# Nanobody Mutations Against a Histidine Phosphatase Family Protein

The target is a histidine phosphatase family protein from Rhodospirillales.

Target sequence: MSLSFLHRPLVFVRHGQTAWNATRLVMGQIDIPLDPTGEAQAAAAAAEVAALPVTSVWCSPLGRCRATAAALLALRPDLPLTVLDDLAERHWGIHQGGDDRLRPPRHHTPPEGESAAAFAERTLRALAAVDDAGLPVVVAHSGTFRVVLDLYGRDSDGPPVANGAPILLTVDGPKSVKHLHPKLQEGYAPDSNDPDL

Starting nanobody, numbered sequentially along the chain: EVQLVESGGGLVQPGGSLRLSCAASGGTISSSFVGWFRQAPGKEREFVAAIIVSDGDTAYADSVKGRFTISADNSKNTAYLQMNSLKPEDTAVYYCAKLSLSGGLDWGQGTLVTVSS

The predicted pose of the binder on its target:
């Protein structure tokens, strides 16, 4: 296993919106498809990511992530796709399908679900299995990104990462994908206060 | 539940070396992420180095790569940070952390490293 995203950059994309995001229902591993907003978000993310020097796509097995990745692959059919089961969202047990505002804190183990530690450990395994020396794309979930923030030593208890917004993960933290633009060609000065999350 | 205690900090000259230790109790460091972080006064806490203890995979912040080495000893339930070629900008409180059973990270209380002539 390797901590490759802490050593070299990757592009992270949270799946597009689902109806259960819009109505505040807990999905976990219930396989809810993208809604029309989510499809538009996936198409916009695909257009943005396709222009980057990305070299592979690594995806959660859940359909909302596969649909988001499929939008990119339609523009970049050259990219290999790998589905990693361990990229799936946390299993929230009996709380899946329930009101998100009534969900217990993340440290609570939902009955019939995953502990926070078990979820974090398999997420770490999945991220370490991303074996690409180029620029991989990871399509996954809000829970996945909270584990990423934990590995950076950052506060992971804030609002969820935005649906469909590509984020460049570097050793120094999450950045705007705009950091991949040629600086010298445009006279670009990097924004030191742009954490892009 | 898990308690982490850092030690080995102190005052050192530029170019010097220190070895930090992070002793765990109430739980094990095996099979999990263990990291070192640092916080200089008035700045955000930043990543320094990490290890997946079960397979020995490591990562380093660019600012310390080639100078710092993270390691772990499961038999002592302890992680280490060997810091060589220290610079004044390495001055910070150094924290160790591991994946928590309750999610997020369990943090130590920190050990101060001061690099000054």
């Amino acid at each position: 296993m390797s901590l490759s995203f802490l050593h070299r950059p990757l592009v992270f994309v949270r799946h597009g919106q689902t109806a259960w995001n819009a109505t505040r229902l807990v999905m976990g591993q219930i396989d809810i498809p993208l809604d029309p907003t989510g499809e538009a978000q996936a198409a916009a993310a695909a257009a943005e990511v396709a222009a980057l020097p990305v070299t592979s796509v690594w995806c959660s097995p859940l359909g909302r992530c596969r649909a988001t990745a499929a939008a990119l692959l339609a523009l970049r059919p050259d990219l290999p796709l790998t589905v990693l089961d361990d990229l799936a969202e946390r299993h929230w047990g009996i709380h899946q399908g329930g009101d998100d505002r009534l969900r217990p804190p993340r440290h609570h183990t939902p009955p019939e679900g995953e502990s926070a530690a078990a979820f974090a450990e398999r997420t770490l395994r999945a991220l370490a299995a991303v074996d690409d020396a180029g620029l991989p794309v990871v399509v996954a979930h809000s829970g996945t990104f909270r584990v990423v923030l934990d590995l950076y030593g950052r506060d992971s208890d804030g609002p969820p990462v935005a649906n469909g917004a590509p984020i460049l993960l570097t050793v120094d933290g999450p950045k705007s994908v705009k950091h991949l633009h040629p600086k010298l060609q445009e006279g670009y000065a990097p924004d030191s206060n742009d954490p892009d999350l | 539940e898990v308690q982490l205690v850092e030690s080995g900090g102190g005052l050192v000259q530029p170019g010097g070396s220190l070895r930090l230790s992070c002793a765990a109790s109430g739980g094990t460091i095996s099979s999990s992420f263990v990291g070192w972080f640092r916080q200089a006064p008035g700045k955000e806490r930043e990543f320094v180095a990490a290890i997946i203890v079960s397979d020995g995979d490591t990562a380093y912040a660019d600012s310390v790569k080639g100078r710092f080495t993270i390691s772990a000893d499961n038999s002592k339930n302890t992680a280490y940070l060997q810091m060589n070629s220290l610079k004044p900008e390495d001055t910070a409180v150094y924290y160790c952390a591991k994946l928590s059973l309750s999610g997020g990270l369990d943090w130590g209380q920190g050990t101060l490293v001061t690099v000054s002539s």

Every structure and every outcome here was computed by a structure prediction model, not measured in the lab.

## S100T

So here's the deal with the S100T variant: it was predicted to bind the target far worse. S100 sat in CDR3 of the binder, where it made only a light contact with the target's A117. With T100 in its place, the model no longer settled on a reliable pose, so there were no new contacts to read. Threonine is still polar and only slightly larger than serine. One inference is that this spot had little room for extra bulk, although a contact this light cannot account for so large a drop by itself. The starting design remained the incumbent.

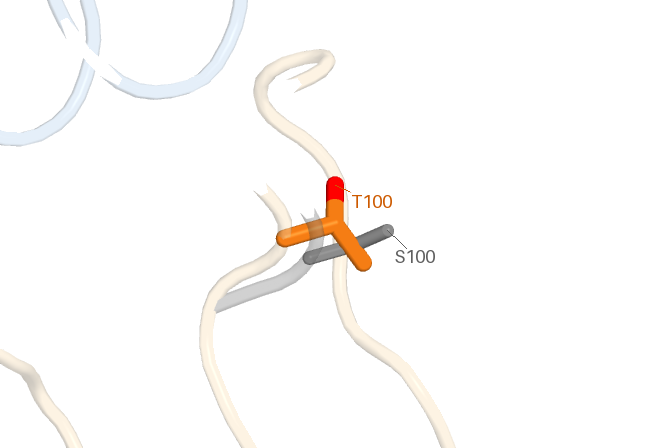
Close-up of S100T laid onto the earlier design's pose, with the old side chain in gray and the new one in orange; target residues are blue in these close-ups, but none is near enough to be drawn here. Throughout, dashed lines are the polar contacts of just the one model drawn; the text counts only contacts that most of the models share.

## L105N

Variant L105N on the binder; predicted affinity decreased relative to the incumbent. L105, near the end of CDR3, packed its greasy side chain against the target's D150. The N105 mutant gave no dependable pose, so that packing could not be shown to survive. Asparagine is polar and offers much less hydrophobic surface than leucine, which probably weakened this edge of the interface. The incumbent was kept.

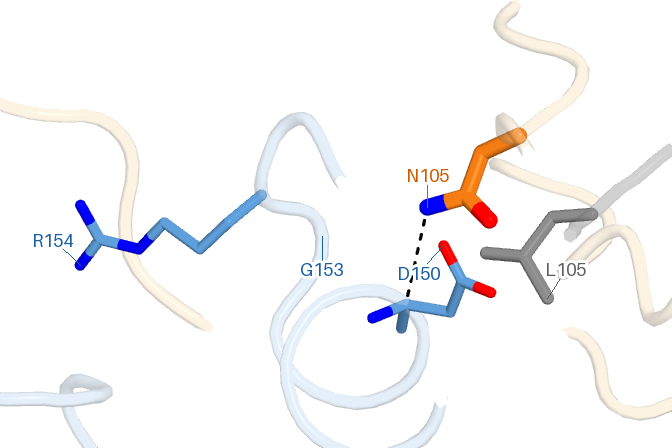
Close-up of L105N, with target residues D150, G153 and R154 drawn.

## S100R

In silico, S100R was expected to lower affinity for the target, and by a wide margin. This mutation returned to the CDR3 serine that lightly touched the target's A117, this time adding a long, positively charged side chain. Again the predicted pose was unreliable. Threonine and arginine differ in charge but are both larger than serine, so size is the simplest shared explanation, offered as an inference. The incumbent still stood unchanged.

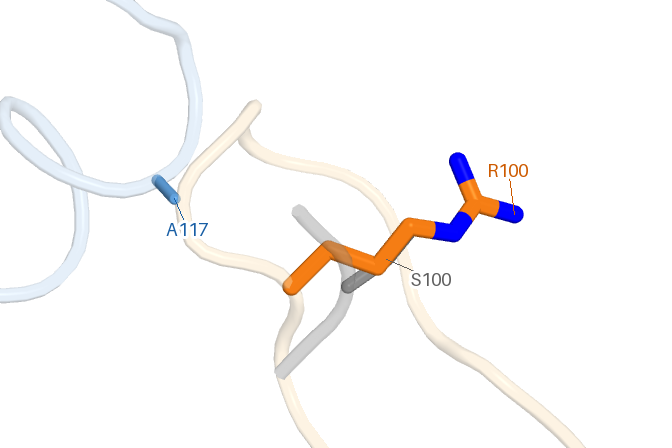
Close-up of S100R laid onto the earlier design's pose, with target residue A117 drawn.

## L101S and L105M

Binder with L101S and L105M — a far stronger predicted hit than the incumbent. Both positions lie in CDR3. L101 had brushed the target's A116 and A117, and S101 did the same. L105 had packed on D150, and M105 kept that packing.

The new contacts appeared elsewhere: the binder's F33 now also packed on the target's L6 and L124, and the side chain of R45 hydrogen-bonded to the backbone of G153. Methionine, like leucine, is hydrophobic, which may be why position 105 held its place where asparagine had not. The two mutations arrived together, so neither can claim the gain. This mutant became the new incumbent, carrying S101 and M105.

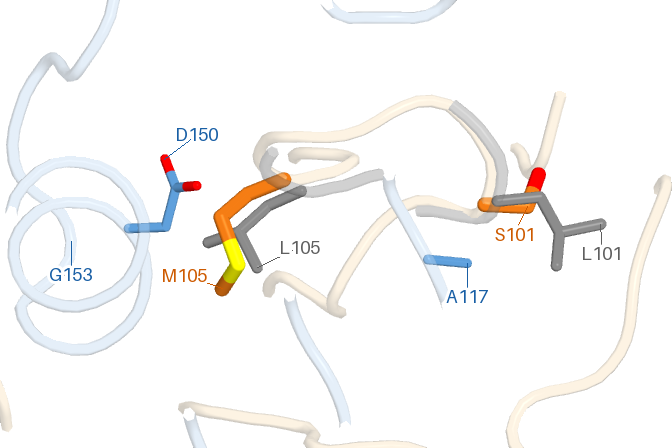
Close-up of L101S and L105M, with target residues A117, D150 and G153 drawn.

## I52W and S101T

So here's the deal with the I52W and S101T variant: it was predicted to bind the target worse. I52, in CDR2, had packed on the target's L3. W52 reached a different set of residues, packing on M1, E121, L124, R125 and A128, and its side chain hydrogen-bonded to the backbone of E121. T101 kept the light touch on A116 and A117.

The whole pose shifted. The binder's D55 gained a salt bridge with R125, E44 packed on D172 and F47 packed on L3, but F33 lost L6 and L151, and F37 lost Y152. Tryptophan's bulk may have pushed the binder off its earlier footing, though S101T was not tested separately. The lesson is that a longer contact list need not mean a better predicted binder. S101 and I52 stayed in the incumbent.

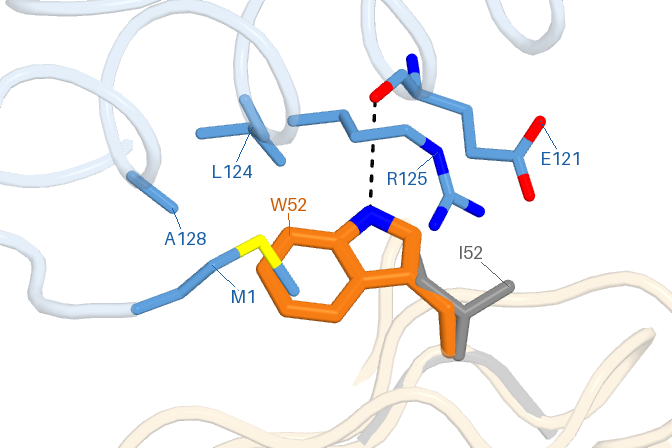
Close-up of I52W, with the old binder laid onto the new pose and target residues M1, E121, L124, R125 and A128 drawn.

## S102L

Variant S102L on the binder; predicted affinity decreased relative to the incumbent. S102, in CDR3, grazed the target's R106, H107 and A116. L102 packed more firmly, but only on H107. Leucine is larger and greasy, while R106 and H107 are polar, so the swap may have suited its surroundings poorly. The incumbent kept S102.

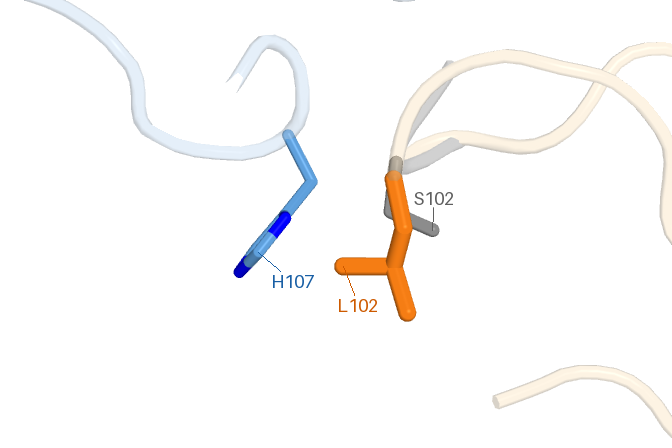
Close-up of S102L, with target residue H107 drawn.

## S30G

In silico, S30G was expected to raise affinity for the target. Position 30 is in CDR1, and neither the serine nor the glycine held a steady contact with the target. The visible changes were nearby: the binder's S32 gained a hydrogen bond to the target's E121, while F33 gave up its packing on L124.

Glycine has no side chain, so the mutation may have let CDR1 settle slightly differently. That is an inference, and one contact gained against one lost does not fully explain the improvement. G30 joined S101 and M105 in the new incumbent.

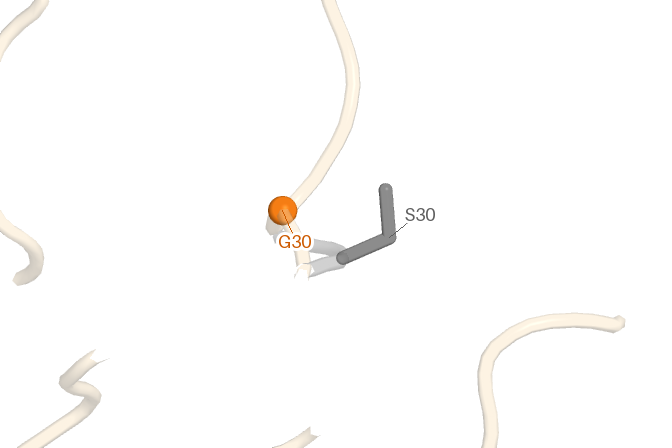
Close-up of S30G, where no target residue is near enough to be drawn.

## I51Y and I52H

Binder with I51Y and I52H — a far weaker predicted hit than the incumbent. These neighbors sit in CDR2. I51 only grazed the target's L3, while I52 packed on M1 and L3. With Y51 and H52 the model gave no trustworthy pose. Both replacements are more polar than isoleucine, which is a plausible mismatch for a patch containing M1 and L3. The pair was tested together, so the damage cannot be divided between them. The incumbent kept both isoleucines.

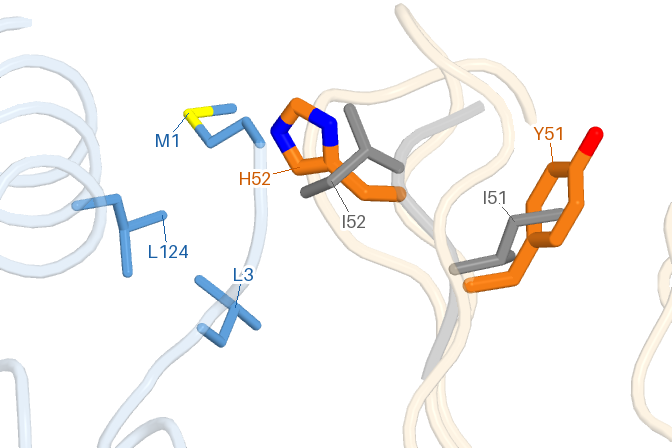
Close-up of I51Y and I52H, with target residues M1, L3 and L124 drawn.

## I52L and G104F

So here's the deal with the I52L and G104F variant: it was predicted to bind the target far worse. I52 packed on the target's M1 and L3 from CDR2, while G104, in CDR3, lightly touched R106 and D150. No confident placement came back for L52 or F104. Phenylalanine puts a large ring where there had been no side chain at all, so crowding is a reasonable suspicion, but this mutant alone could not separate it from the change at 52. The incumbent was unchanged.

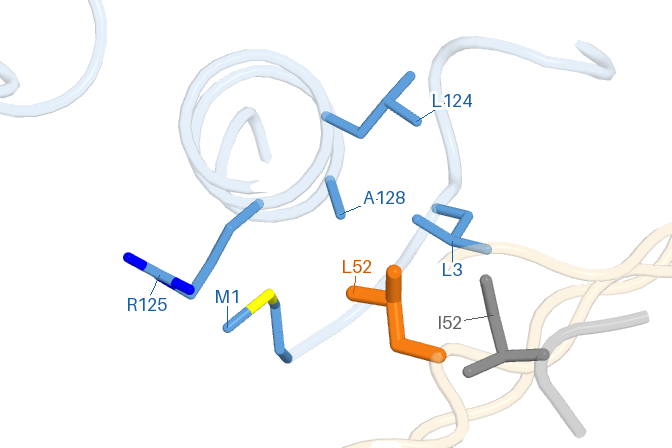
Close-up of I52L, with target residues M1, L3, L124, R125 and A128 drawn.

## S102L, on the G30 background

Variant S102L on the binder; predicted affinity decreased relative to the incumbent. This was the same CDR3 mutation as before, now made in a binder that also carried G30. L102 made the same light contacts with the target's R106, H107 and A116 that S102 had made. The extra greasy surface therefore bought no firmer packing, and the earlier inference about polar surroundings still fits. S102 stayed in the incumbent.

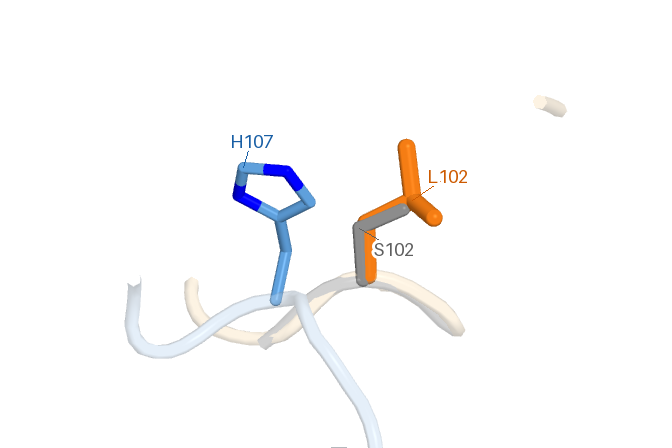
Close-up of S102L on the G30 background, with target residue H107 drawn.

## A50G and I51L

In silico, A50G and I51L together were expected to lower affinity for the target by a wide margin. Both residues are in CDR2. A50 had lightly touched the target's L3 and L6, but G50 reached only L3. I51 had grazed L3, and L51 held no steady contact.

Losses spread further: S32 lost its hydrogen bond to E121, F33 its packing on L6, and R45 its hydrogen bond to the backbone of G153. The binder's D62 also came near the target's D172, two negative charges that should repel. L99 gained packing on L124, which evidently did not compensate. Glycine's smaller size may explain the contact lost at position 50, but the pair cannot be untangled. The incumbent held.

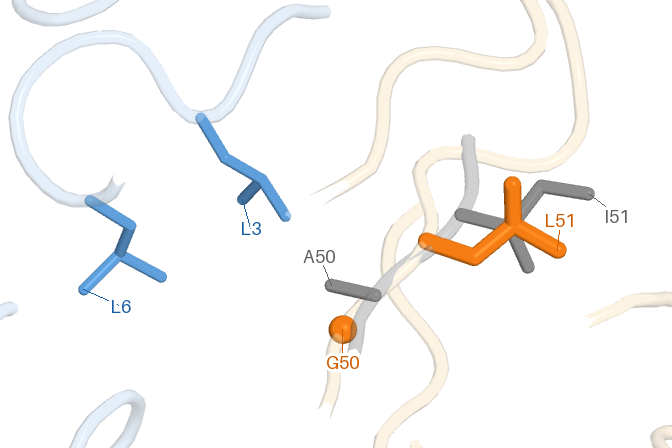
Close-up of A50G and I51L, with target residues L3 and L6 drawn.

## A59P

Binder with A59P — a far weaker predicted hit than the incumbent. A59, in CDR2, packed on the target's L3. P59 packed on L6 and H7 instead, and the binder's D57 gained a hydrogen bond to H7. In exchange, S32 lost its hydrogen bond to E121, I52 lost its packing on M1, and D55 lost its hydrogen bond to the backbone of M1. Proline is bulkier and stiffer than alanine, which may have disturbed the contacts around it. The incumbent kept A59.

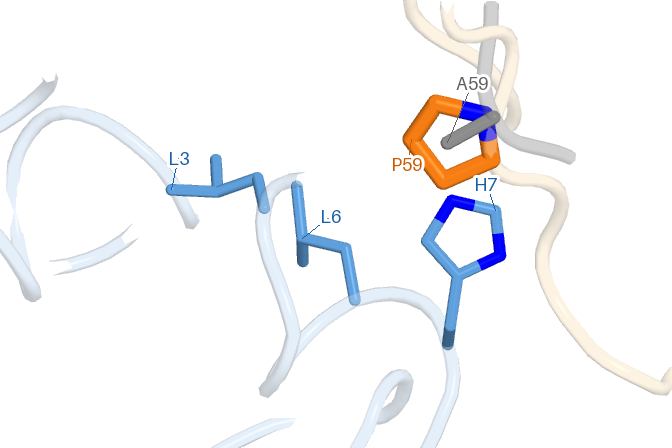
Close-up of A59P, with target residues L3, L6 and H7 drawn.

## I52L

So here's the deal with the I52L variant: it was predicted to bind the target worse. L52 kept the packing on the target's M1 and L3 and added L124. Even so, F33 lost L3, D55 lost its hydrogen bond to the backbone of M1, and D57 lost its packing on M1.

Leucine and isoleucine match in size and greasiness, so the difference in branching may be what mattered. This mutant also helps with the earlier pair: I52L alone kept a readable pose and fell less far than I52L with G104F, which suggests that F104 added harm of its own. I52 remained in the incumbent.

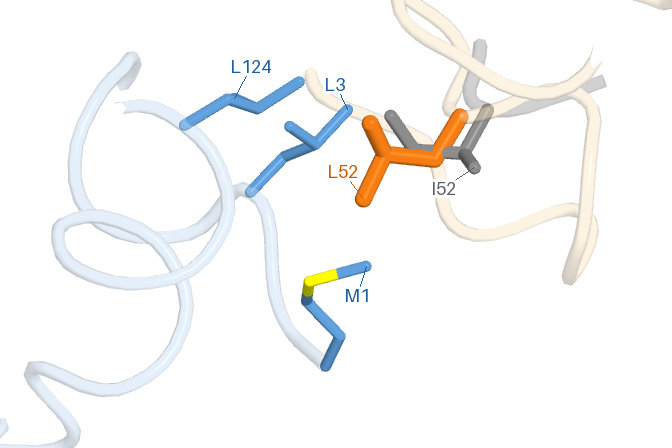
Close-up of I52L, with target residues M1, L3 and L124 drawn.

## F33H

Variant F33H on the binder; predicted affinity decreased sharply relative to the incumbent. F33, in CDR1, packed on three greasy target residues: L3, L6 and L151. H33 left the model without a clear pose. Histidine is aromatic but smaller and more polar than phenylalanine, so it was probably a poor match for this leucine cluster. The incumbent kept F33.

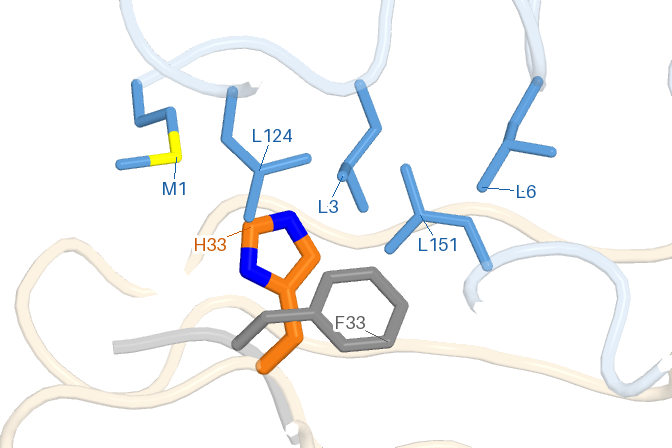
Close-up of F33H, with target residues M1, L3, L6, L124 and L151 drawn.

## F33Y

In silico, F33Y was expected to raise affinity for the target. Y33 kept the packing on the target's L3, L6 and L151 and added L124. Its side chain also hydrogen-bonded to the backbone of L151, and the binder's A59 now packed on H7 as well. Tyrosine keeps phenylalanine's large ring and adds one polar group, so it could plausibly serve the leucines and a hydrogen bond at once. Y33 was carried forward, alongside G30, S101 and M105, in the new incumbent.

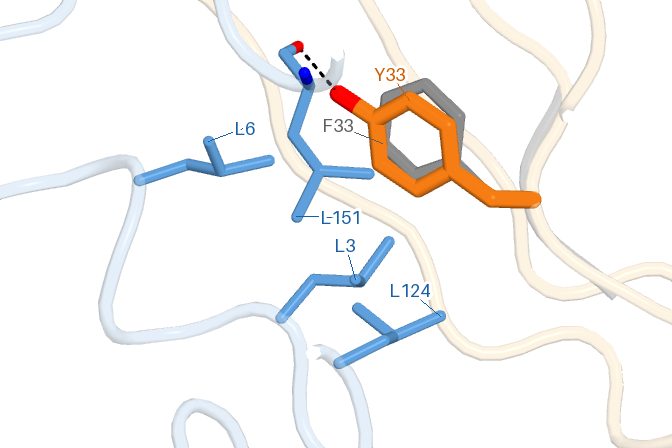
Close-up of F33Y, with target residues L3, L6, L124 and L151 drawn.

## I51F and L99Y

Binder with I51F and L99Y — a far weaker predicted hit than the incumbent. L99, in CDR3, packed on the target's L151. Y99 did more locally, packing on A120, V147, D150 and L151 and hydrogen-bonding to D150. In CDR2, F51 lost I51's light touch on L3.

Elsewhere, D57 gained a hydrogen bond to H7, but S32 lost E121, Y33 lost L124, and E44 lost its salt bridge with the target's R154. D62 again came near D172, like charge facing like charge. The added bulk may have unsettled the wider interface, though which mutation was responsible remains open. The incumbent was retained.

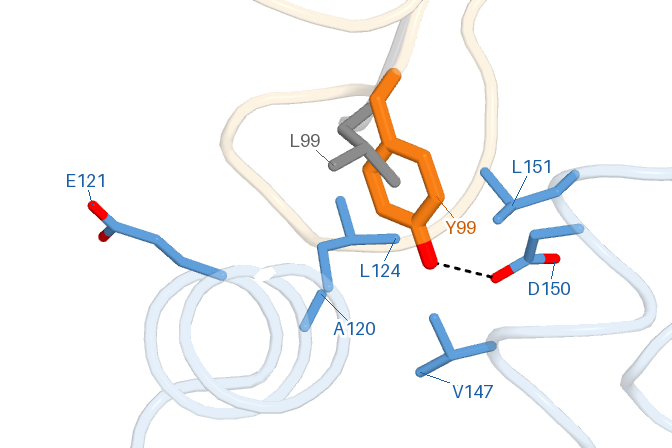
Close-up of L99Y, with target residues A120, E121, L124, V147, D150 and L151 drawn.

## T58I

So here's the deal with the T58I variant: it was predicted to bind the target worse. T58, in CDR2, lightly touched the target's L3 and H7, while I58 touched only L3. D57 gained packing on L3 but lost it on S2, S32 lost its hydrogen bond to E121, and D55 lost its hydrogen bond to the backbone of M1. Replacing a polar side chain with a greasy one may have suited the neighborhood of H7 less well. T58 stayed.

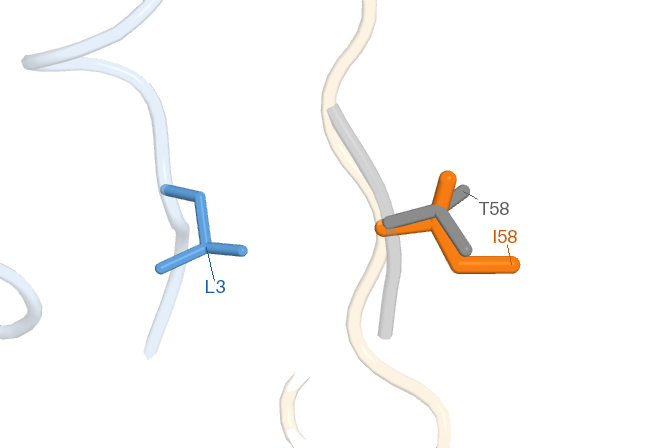
Close-up of T58I, with target residue L3 drawn.

## The Final Design

The best design overall was the F33Y mutant, which carried S30G, F33Y, L101S and L105M and was predicted to bind far better than the starting nanobody.

Final nanobody sequence: EVQLVESGGGLVQPGGSLRLSCAASGGTIGSSYVGWFRQAPGKEREFVAAIIVSDGDTAYADSVKGRFTISADNSKNTAYLQMNSLKPEDTAVYYCAKLSSSGGMDWGQGTLVTVSS

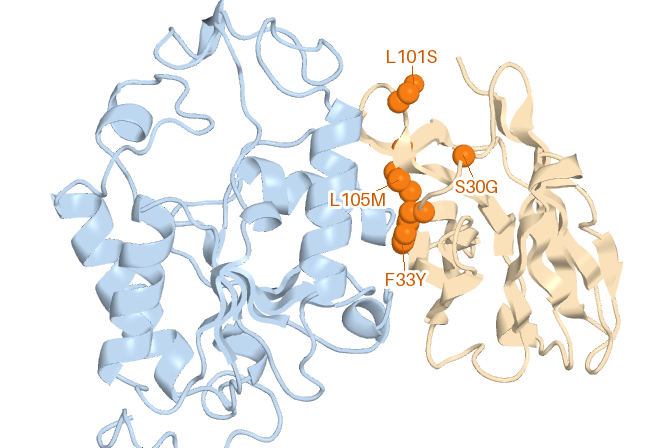
The whole final complex, with the target in pale blue, the binder in pale orange, and the side chains that differ from the start shown as orange spheres.

## What This Target Wants From a Binder

The predictions favor a large aromatic side chain at position 33, set among the target's L3, L6, L124 and L151. Tyrosine did best there, phenylalanine was serviceable, and histidine fared badly.

At position 52, isoleucine against M1 and L3 outperformed every alternative. Only leucine was tested alone; tryptophan and histidine came with partners. Its neighbor I51 is also best left alone for now, since all three mutants that changed it fell far, but each carried a second mutation. Keep A59 small and T58 polar, as the single replacements tried there, proline and isoleucine, both lost ground.

In CDR3, position 105 needs a hydrophobic side chain against D150: leucine and methionine held that packing, and asparagine did not. Serine is favored at 100, where both larger residues failed, and at 102, where leucine lost twice. S101 belongs to a successful pair, so its own share is unknown. G104 should probably stay glycine, and L99 is the safer choice until tyrosine is tested by itself.

Polar contacts deserve protection too. Several weaker mutants lost the hydrogen bond from S32 to E121 or the one from D55 to the backbone of M1, though losing them may be a symptom rather than a cause. The framework also contributes: F37 packs on Y152 and G153, F47 on L6 and V171, and W107 on G153, while E44 pairs with R154 and R45 hydrogen-bonds to the backbone of G153. None of these framework residues was mutated, so their importance is inferred from contacts alone.

Above all, avoid bulk in tight CDR3 positions, polar replacements in the leucine cluster, and negative charge near D172. And judge a mutation by the whole interface: W52 and Y99 both gained local contacts in mutants that were predicted to bind worse.